The binder covers a largely helical surface of an antibiotic biosynthesis monooxygenase from Massilia, along with a neighboring loop and the edge of a strand. The binder is an antibody Fv, with residues numbered sequentially along each chain. All structures and binding outcomes here come from computational prediction rather than measurement.

Target sequence: MTGTAFIITFTTRPEAASDFRAMLENLKRDLPAVAGCRGVSIFRAKDDPAVFTLVEQWDSEQAHKAHIDRLTGSGGWDAIAACLLEPPSGRYVSQL

Starting design: VH: EVQLVQSGPELKKPGASVKVSCKASGYRIELYSTNWVRQAPGQGLEWMGWILAFMFTTTYADDFKGRFVFSLDTSVSTAYLQISSLKAEDTAVYYCERSKTSGNWGQGTLVTVSS VL: DIQVTQSPSSLSASVGDRVTITCITSTDIDNELNWYQQKPGKVPKLLISGASTLQPGVPSRFSGSGSGTDFTLTISSLQPEDVATYYCLQFADSPLTFGQGTKVEIK

This is the structural model for those sequences.
Amino acid sequence: MTGTAFIITFTTRPEAASDFRAMLENLKRDLPAVAGCRGVSIFRAKDDPAVFTLVEQWDSEQAHKAHIDRLTGSGGWDAIAACLLEPPSGRYVSQL
Amino acid sequence: EVQLVQSGPELKKPGASVKVSCKASGYRIELYSTNWVRQAPGQGLEWMGWILAFMFTTTYADDFKGRFVFSLDTSVSTAYLQISSLKAEDTAVYYCERSKTSGNWGQGTLVTVSS
Amino acid sequence: DIQVTQSPSSLSASVGDRVTITCITSTDIDNELNWYQQKPGKVPKLLISGASTLQPGVPSRFSGSGSGTDFTLTISSLQPEDVATYYCLQFADSPLTFGQGTKVEIK
């Protein structure tokens, strides 16, 4: 079954990078248990400890959007946003 | 200090449109969700939905799908609520709120719709 | 949608009384419930987040308890300045839903 991937890059405030990394360790454990999530790979920029990229695998765009809706509604997004220097950039991508 | 400052009261006739503004200061509006809450005269609080600049995602409660539109202008740090085809039952105070966990509310905007 | 039933719809009590307000949800929401106070003519104010976390500046006579489906806001000793309408809000799932409100008055 062809799913979809979502790639997102976060840039944190320098002083929040450690807290954000801890948050991402929890997310790495917890995200695969979310309905429709197939997995996540998390990368930190080698030349910038405040820049993190996630590659998330989902059953569909709809499953991912439902997760974003719940994350926003529950206040989970607020915890992420509090660490950020700038808005994240994300996009759905197709596997070649 | 986080502040949300809303536009002033509006008096409208049925069928008109209104656009309520909610200007944020002390934080980056594009990073946080902005919630909209309605309170009709003498009534309780009613969650209308939220907007988040990330992925241009919006969520509307069922009663607010259609005539109610949330938008953001990040260049002026302002969220907007537009209501089209105004009805008498739209008479209410409309609040913007930066995410429910922060407790930051705008002062409210009274929209009165009467003949 | 998650329904929230708040009770009572109004109450009248004497200064010093213990006041209890209840919210019951149609499904288990763990601790994802807030309590708000709205004094007459004022904007709502967050009192309790996450069912039990008292917000800064809120008097210690306010407390929240419960998890799952049954939630309680308690005012241990009612004061004149506590005259307000109180609302709970569930935020476990979209759409978010407020309770109907409880109007608290002094006898």

At the start, heavy CDR-H1 lies along target W77 to P87, heavy CDR-H2 reaches target F6, I8, D69, T72 and W77, and heavy CDR-H3 meets target G73, S74 and D78. Each mutant is built on the best design so far, called the template. Binder residues are marked heavy or light throughout.

## Light F91Q

Light F91Q seems to diminish predicted affinity greatly. In the template, this CDR-L3 phenylalanine packs against target S74, whereas the mutant cannot be placed reliably on the target. A flexible, polar glutamine may be a poor substitute for the broad face of a ring. The template stays.

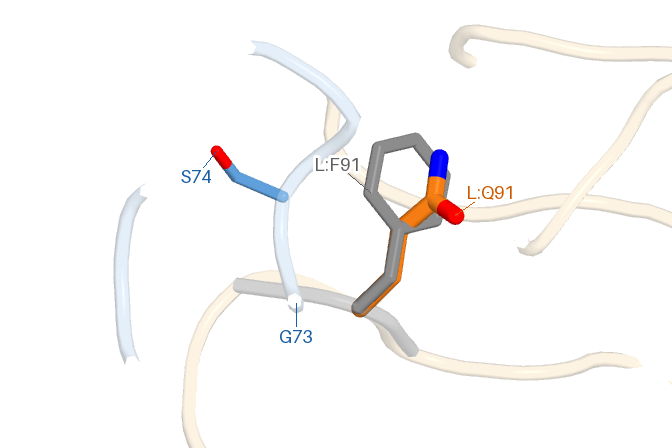
Light F91Q laid onto the template's pose near target G73 and S74, with the old side chain gray, the new one orange and target residues blue. Only one of the repeated predictions is pictured each time, with dashes for its possible hydrogen bonds; the description keeps to bonds found in a majority of the models.

## Heavy L31W and L52N

Heavy L31W with heavy L52N sharply weakens predicted binding. Heavy L31 rests against target L84 and P87, and heavy L52 against target W77. The mutant has no dependable binding geometry. Tryptophan may crowd the first site, or asparagine may be too polar for the second. Neither is kept.

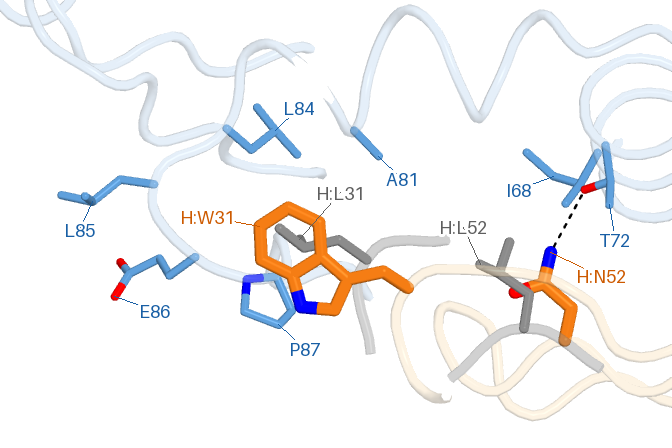
Heavy L31W and L52N among target I68, T72, A81 and L84 to P87.

## Heavy K100V and light S94A

The predicted outcome of heavy K100V with light S94A is a more stable complex. In CDR-H3, lysine packs on target G73 and S74 and hydrogen bonds to the G73 backbone, while valine only grazes G73. Light residue 94 brushes target D69 as either serine or alanine. Heavy W50 gains a hydrogen bond to target D69, which may outweigh the lost contacts, though neither mutation can be credited alone. Both enter the template.

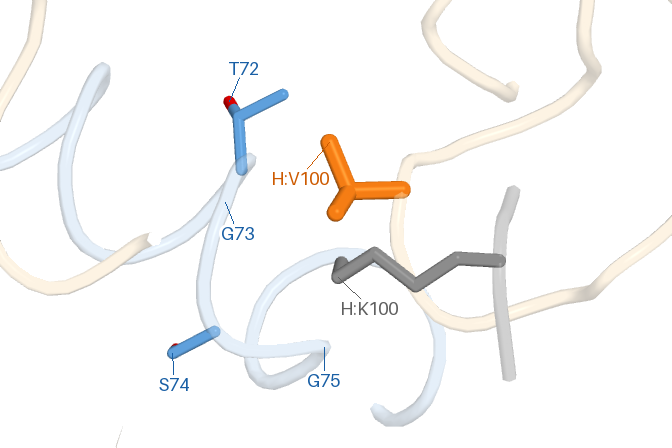
Heavy K100V beside target T72, G73, S74 and G75.

## Heavy S33D and F56I

It seems that heavy S33D with heavy F56I is unfavorable to modelled binding. The serine just reaches target T72. Aspartate forms a salt bridge with target K65 but also sits near the like charge of target D69. Heavy residue 56 trades a faint contact with target G90 for one with R91. The pose shifts, heavy R28 loses its hydrogen bond to the target L85 backbone, and heavy Y32 moves from target D78 and A81 to T72 and W77. Repulsion and displacement may cost more than the salt bridge returns, and the template stands.

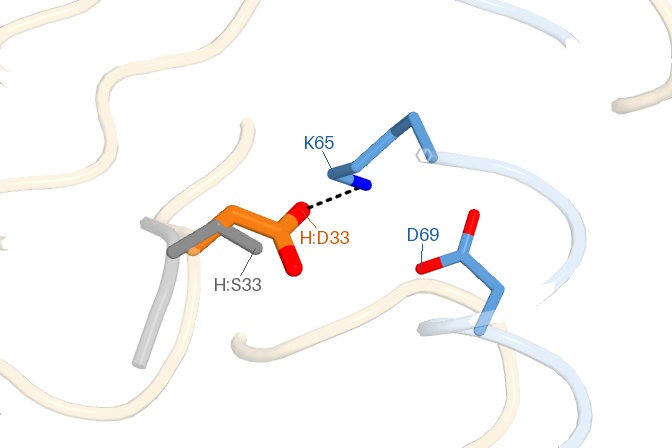
Heavy S33D near target K65 and D69, with the template laid onto the mutant's pose.

## Heavy S33R and light E32S

What heavy S33R and light E32S do to predicted binding is weaken it severely. No trustworthy pose emerges. Arginine may be too large for the serine's place beside target T72, and serine at light 32 cannot keep the glutamate's salt bridge with target R70. Either could be responsible, and both are dropped.

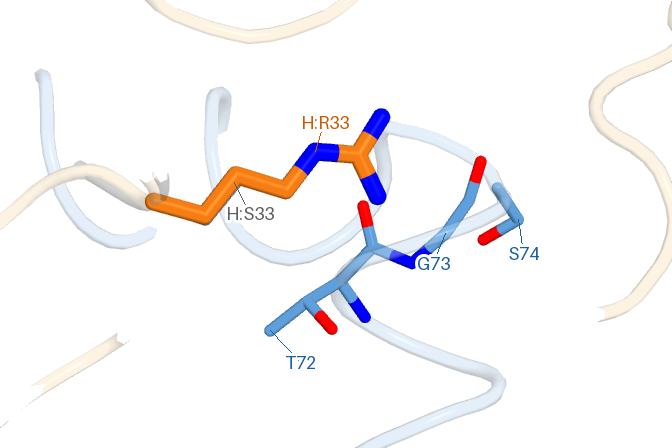
Heavy S33R next to target T72, G73 and S74.

## Heavy Y32T and T57S

The computed binding call for heavy Y32T with heavy T57S is essentially no change. Tyrosine's packing on target D78 and A81 gives way to a threonine hydrogen bond with D78. Heavy residue 57, previously without a lasting contact, now skims target K65. The heavy T58 backbone gains a hydrogen bond to target K65, while heavy W50 loses its bond to target D69. These exchanges appear to cancel, and the template is retained.

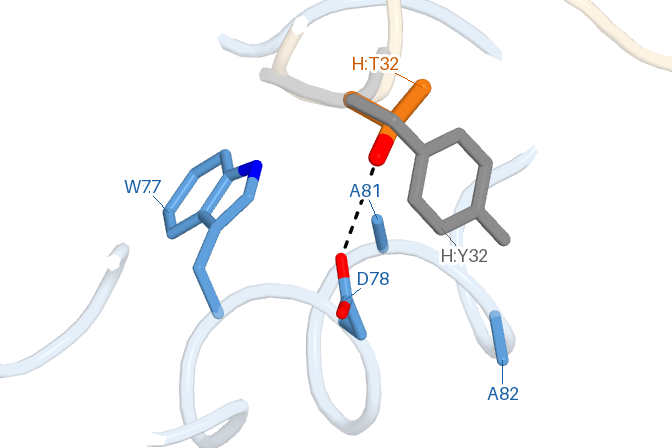
Heavy Y32T alongside target W77, D78, A81 and A82.

## Heavy L52I and light A94R

Heavy L52I with light A94R seems to lower predicted affinity. Isoleucine, branched closer to the backbone, gives up leucine's packing on target W77 and only brushes target D69 and T72. Arginine turns a marginal contact with target D69 into a salt bridge, but heavy W50 loses its hydrogen bond there. The new charge pair apparently cannot offset the losses, so neither mutation is kept.

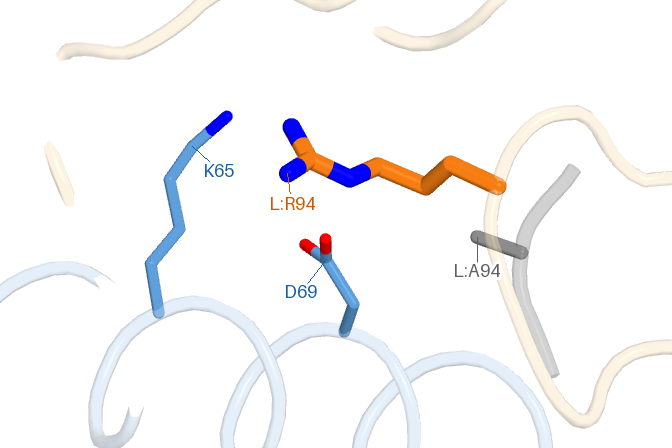
Light A94R near target K65 and D69.

## Heavy F56Q and T57H

Heavy F56Q with heavy T57H improves predicted binding. In CDR-H2, position 56 loses only a glancing contact with target G90. Unlike threonine, histidine engages the helix, packing on target K65 and I68 and hydrogen bonding to D69. Heavy F54 and M55 also gain packing at target F6, G90 and Y92, while light F91 leaves target G73. Histidine's mix of flat ring and polar nitrogens is a plausible cause, although it is not tested alone. Both mutations join the template.

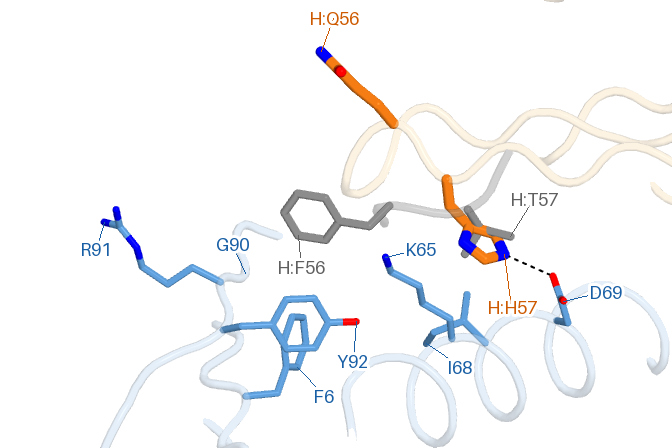
Heavy T57H and F56Q with target F6, K65, I68, D69 and G90 to Y92.

## Heavy L52S and light F91L

The predicted outcome of heavy L52S with light F91L is a greatly destabilized complex. The template's leucine covers target W77 and its phenylalanine covers target S74. With smaller side chains at both sites, no convincing pose is found. Lost packing is a reasonable explanation, though its share at each site is unknown. The template stays.

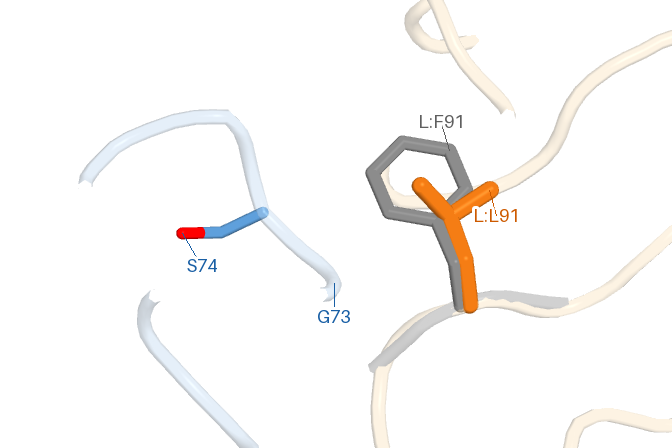
Light F91L laid onto the template's pose beside target G73 and S74.

## Heavy L31I

It seems that heavy L31I, placed in the template, is unfavorable to predicted binding. Isoleucine preserves the backbone hydrogen bond to target W77 and the packing on target P87, and it adds target A81, L84 and E86. These contacts do not explain the decline, and they show that touching more residues need not help. Leucine is retained.

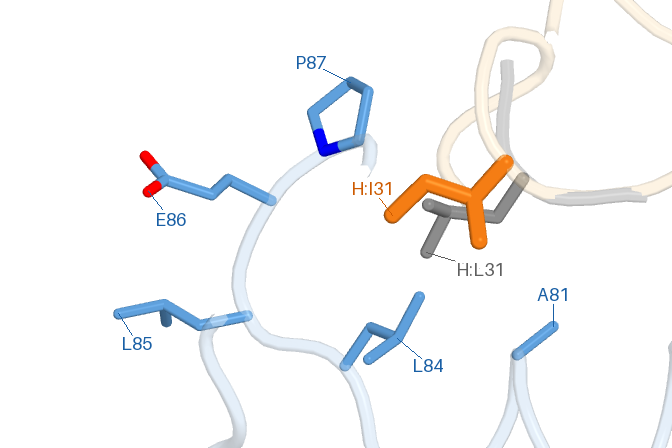
Heavy L31I against target A81 and L84 to P87.

## Heavy F54A

What heavy F54A does to modelled binding is strengthen it. Phenylalanine packs on target F6, I8, W77 and P88, of which alanine keeps only W77. Neighboring heavy M55, however, leaves target G90 and Y92 and settles against I8, I68 and W77. Removing the rigid ring probably lets the flexible methionine fit this hydrophobic patch. The mutation enters the template.

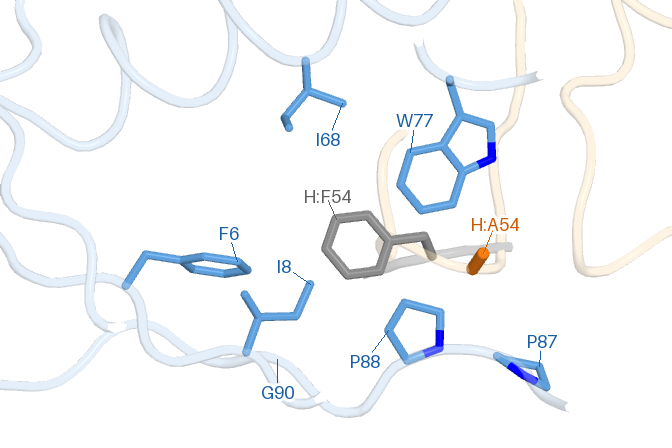
Heavy F54A surrounded by target F6, I8, I68, W77, P87, P88 and G90.

## Light E32Y and P95V

The computed binding call for light E32Y with light P95V is a loss. In CDR-L1, tyrosine packs on target S74 in place of the glutamate's salt bridge with target R70. Light residue 95 has no persistent target contact in either form. Extra packing elsewhere, including heavy H57 on target D69, does not rescue the mutant. The missing salt bridge may matter, as may the loop proline, and both mutations are discarded.

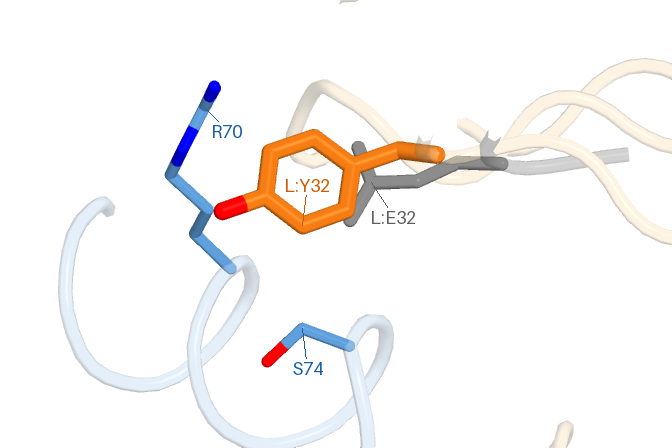
Light E32Y near target R70 and S74.

## Heavy G103D and light P95V

Heavy G103D with light P95V seems to diminish predicted affinity greatly. Neither position holds a stable target contact before or after. Heavy T101 and light F91 even gain packing on target G75 and G73, respectively, so contacts do not account for the result. Glycine and proline have distinctive backbone preferences, and replacing them may disturb CDR-H3 or CDR-L3. The template is unchanged.

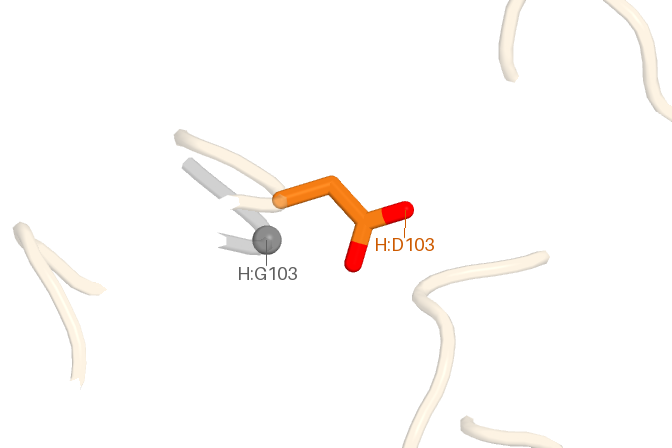
Heavy G103D, with no target residue close enough to be drawn.

## Light I29V

Light I29V has no appreciable effect on predicted binding. Neither side chain at this CDR-L1 position makes regular contact with the target, and valine presumably fills much the same role within the antibody. The template keeps isoleucine.

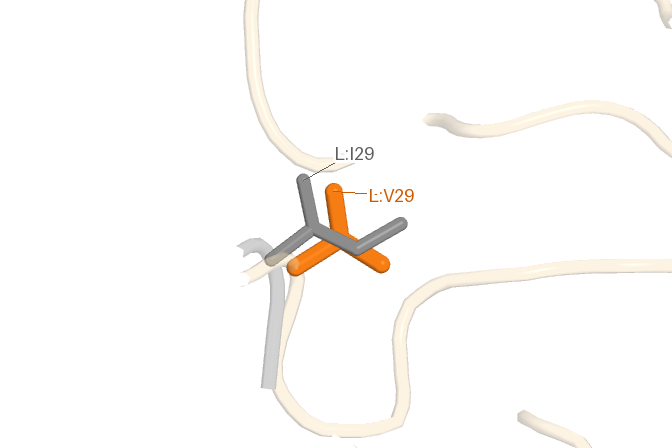
Light I29V, with no target residue within drawing range.

## Heavy W50Y and L52N

The predicted outcome of heavy W50Y with heavy L52N is a far less stable complex. Tryptophan hydrogen bonds to target D69 and packs on D69, T72 and G73. Tyrosine bonds to both the side chain and backbone of D69 but packs only on T72. Asparagine keeps leucine's contact with target W77 and adds hydrogen bonds to T72 and W77. Light A94 loses its packing on target D69. Buried polar groups must shed water, so the new bonds may not repay the lost nonpolar surface. Neither mutation is adopted.

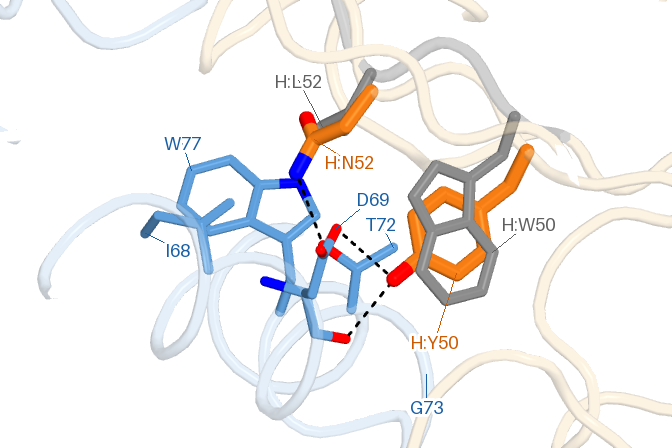
Heavy W50Y and L52N facing target I68, D69, T72, G73 and W77.

## What the target wants

The best design is the template completed by heavy F54A, which also carries heavy F56Q, T57H and K100V and light S94A. Its modelled interface is confident, and its predicted binding is far better than at the start.

Final design: VH: EVQLVQSGPELKKPGASVKVSCKASGYRIELYSTNWVRQAPGQGLEWMGWILAAMQHTTYADDFKGRFVFSLDTSVSTAYLQISSLKAEDTAVYYCERSVTSGNWGQGTLVTVSS VL: DIQVTQSPSSLSASVGDRVTITCITSTDIDNELNWYQQKPGKVPKLLISGASTLQPGVPSRFSGSGSGTDFTLTISSLQPEDVATYYCLQFADAPLTFGQGTKVEIK

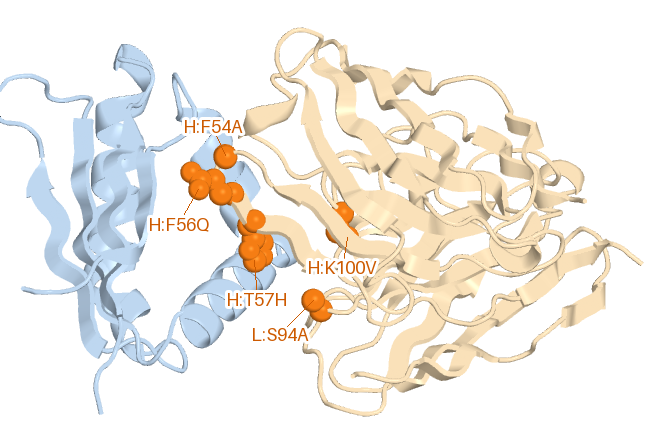
The final complex, with the target pale blue, the binder pale orange and side chains that differ from the start as orange spheres.

The predictions favor nonpolar cover around target W77: leucine at heavy 31 and 52, and a small residue at heavy 54 that leaves room for heavy M55 to reach target F6, I8 and I68. Along the helix they favor rings, with heavy W50 and H57 combining packing with hydrogen bonds to target D69, and light F91 lying on target S74. Polar partners complete the modelled interface: light E32 for target R70, heavy T59 for target D69, heavy S99 for target D78 and heavy R28 for the target L85 backbone.

The predictions argue against glutamine at light 91 and isoleucine at heavy 31. With less certainty, because these mutations come in pairs, they also discourage charge at heavy 33, arginine at light 94, and replacing heavy W50, L52 or G103 or light E32 or P95. On this surface, a close fit appears to count for more than an added salt bridge or hydrogen bond.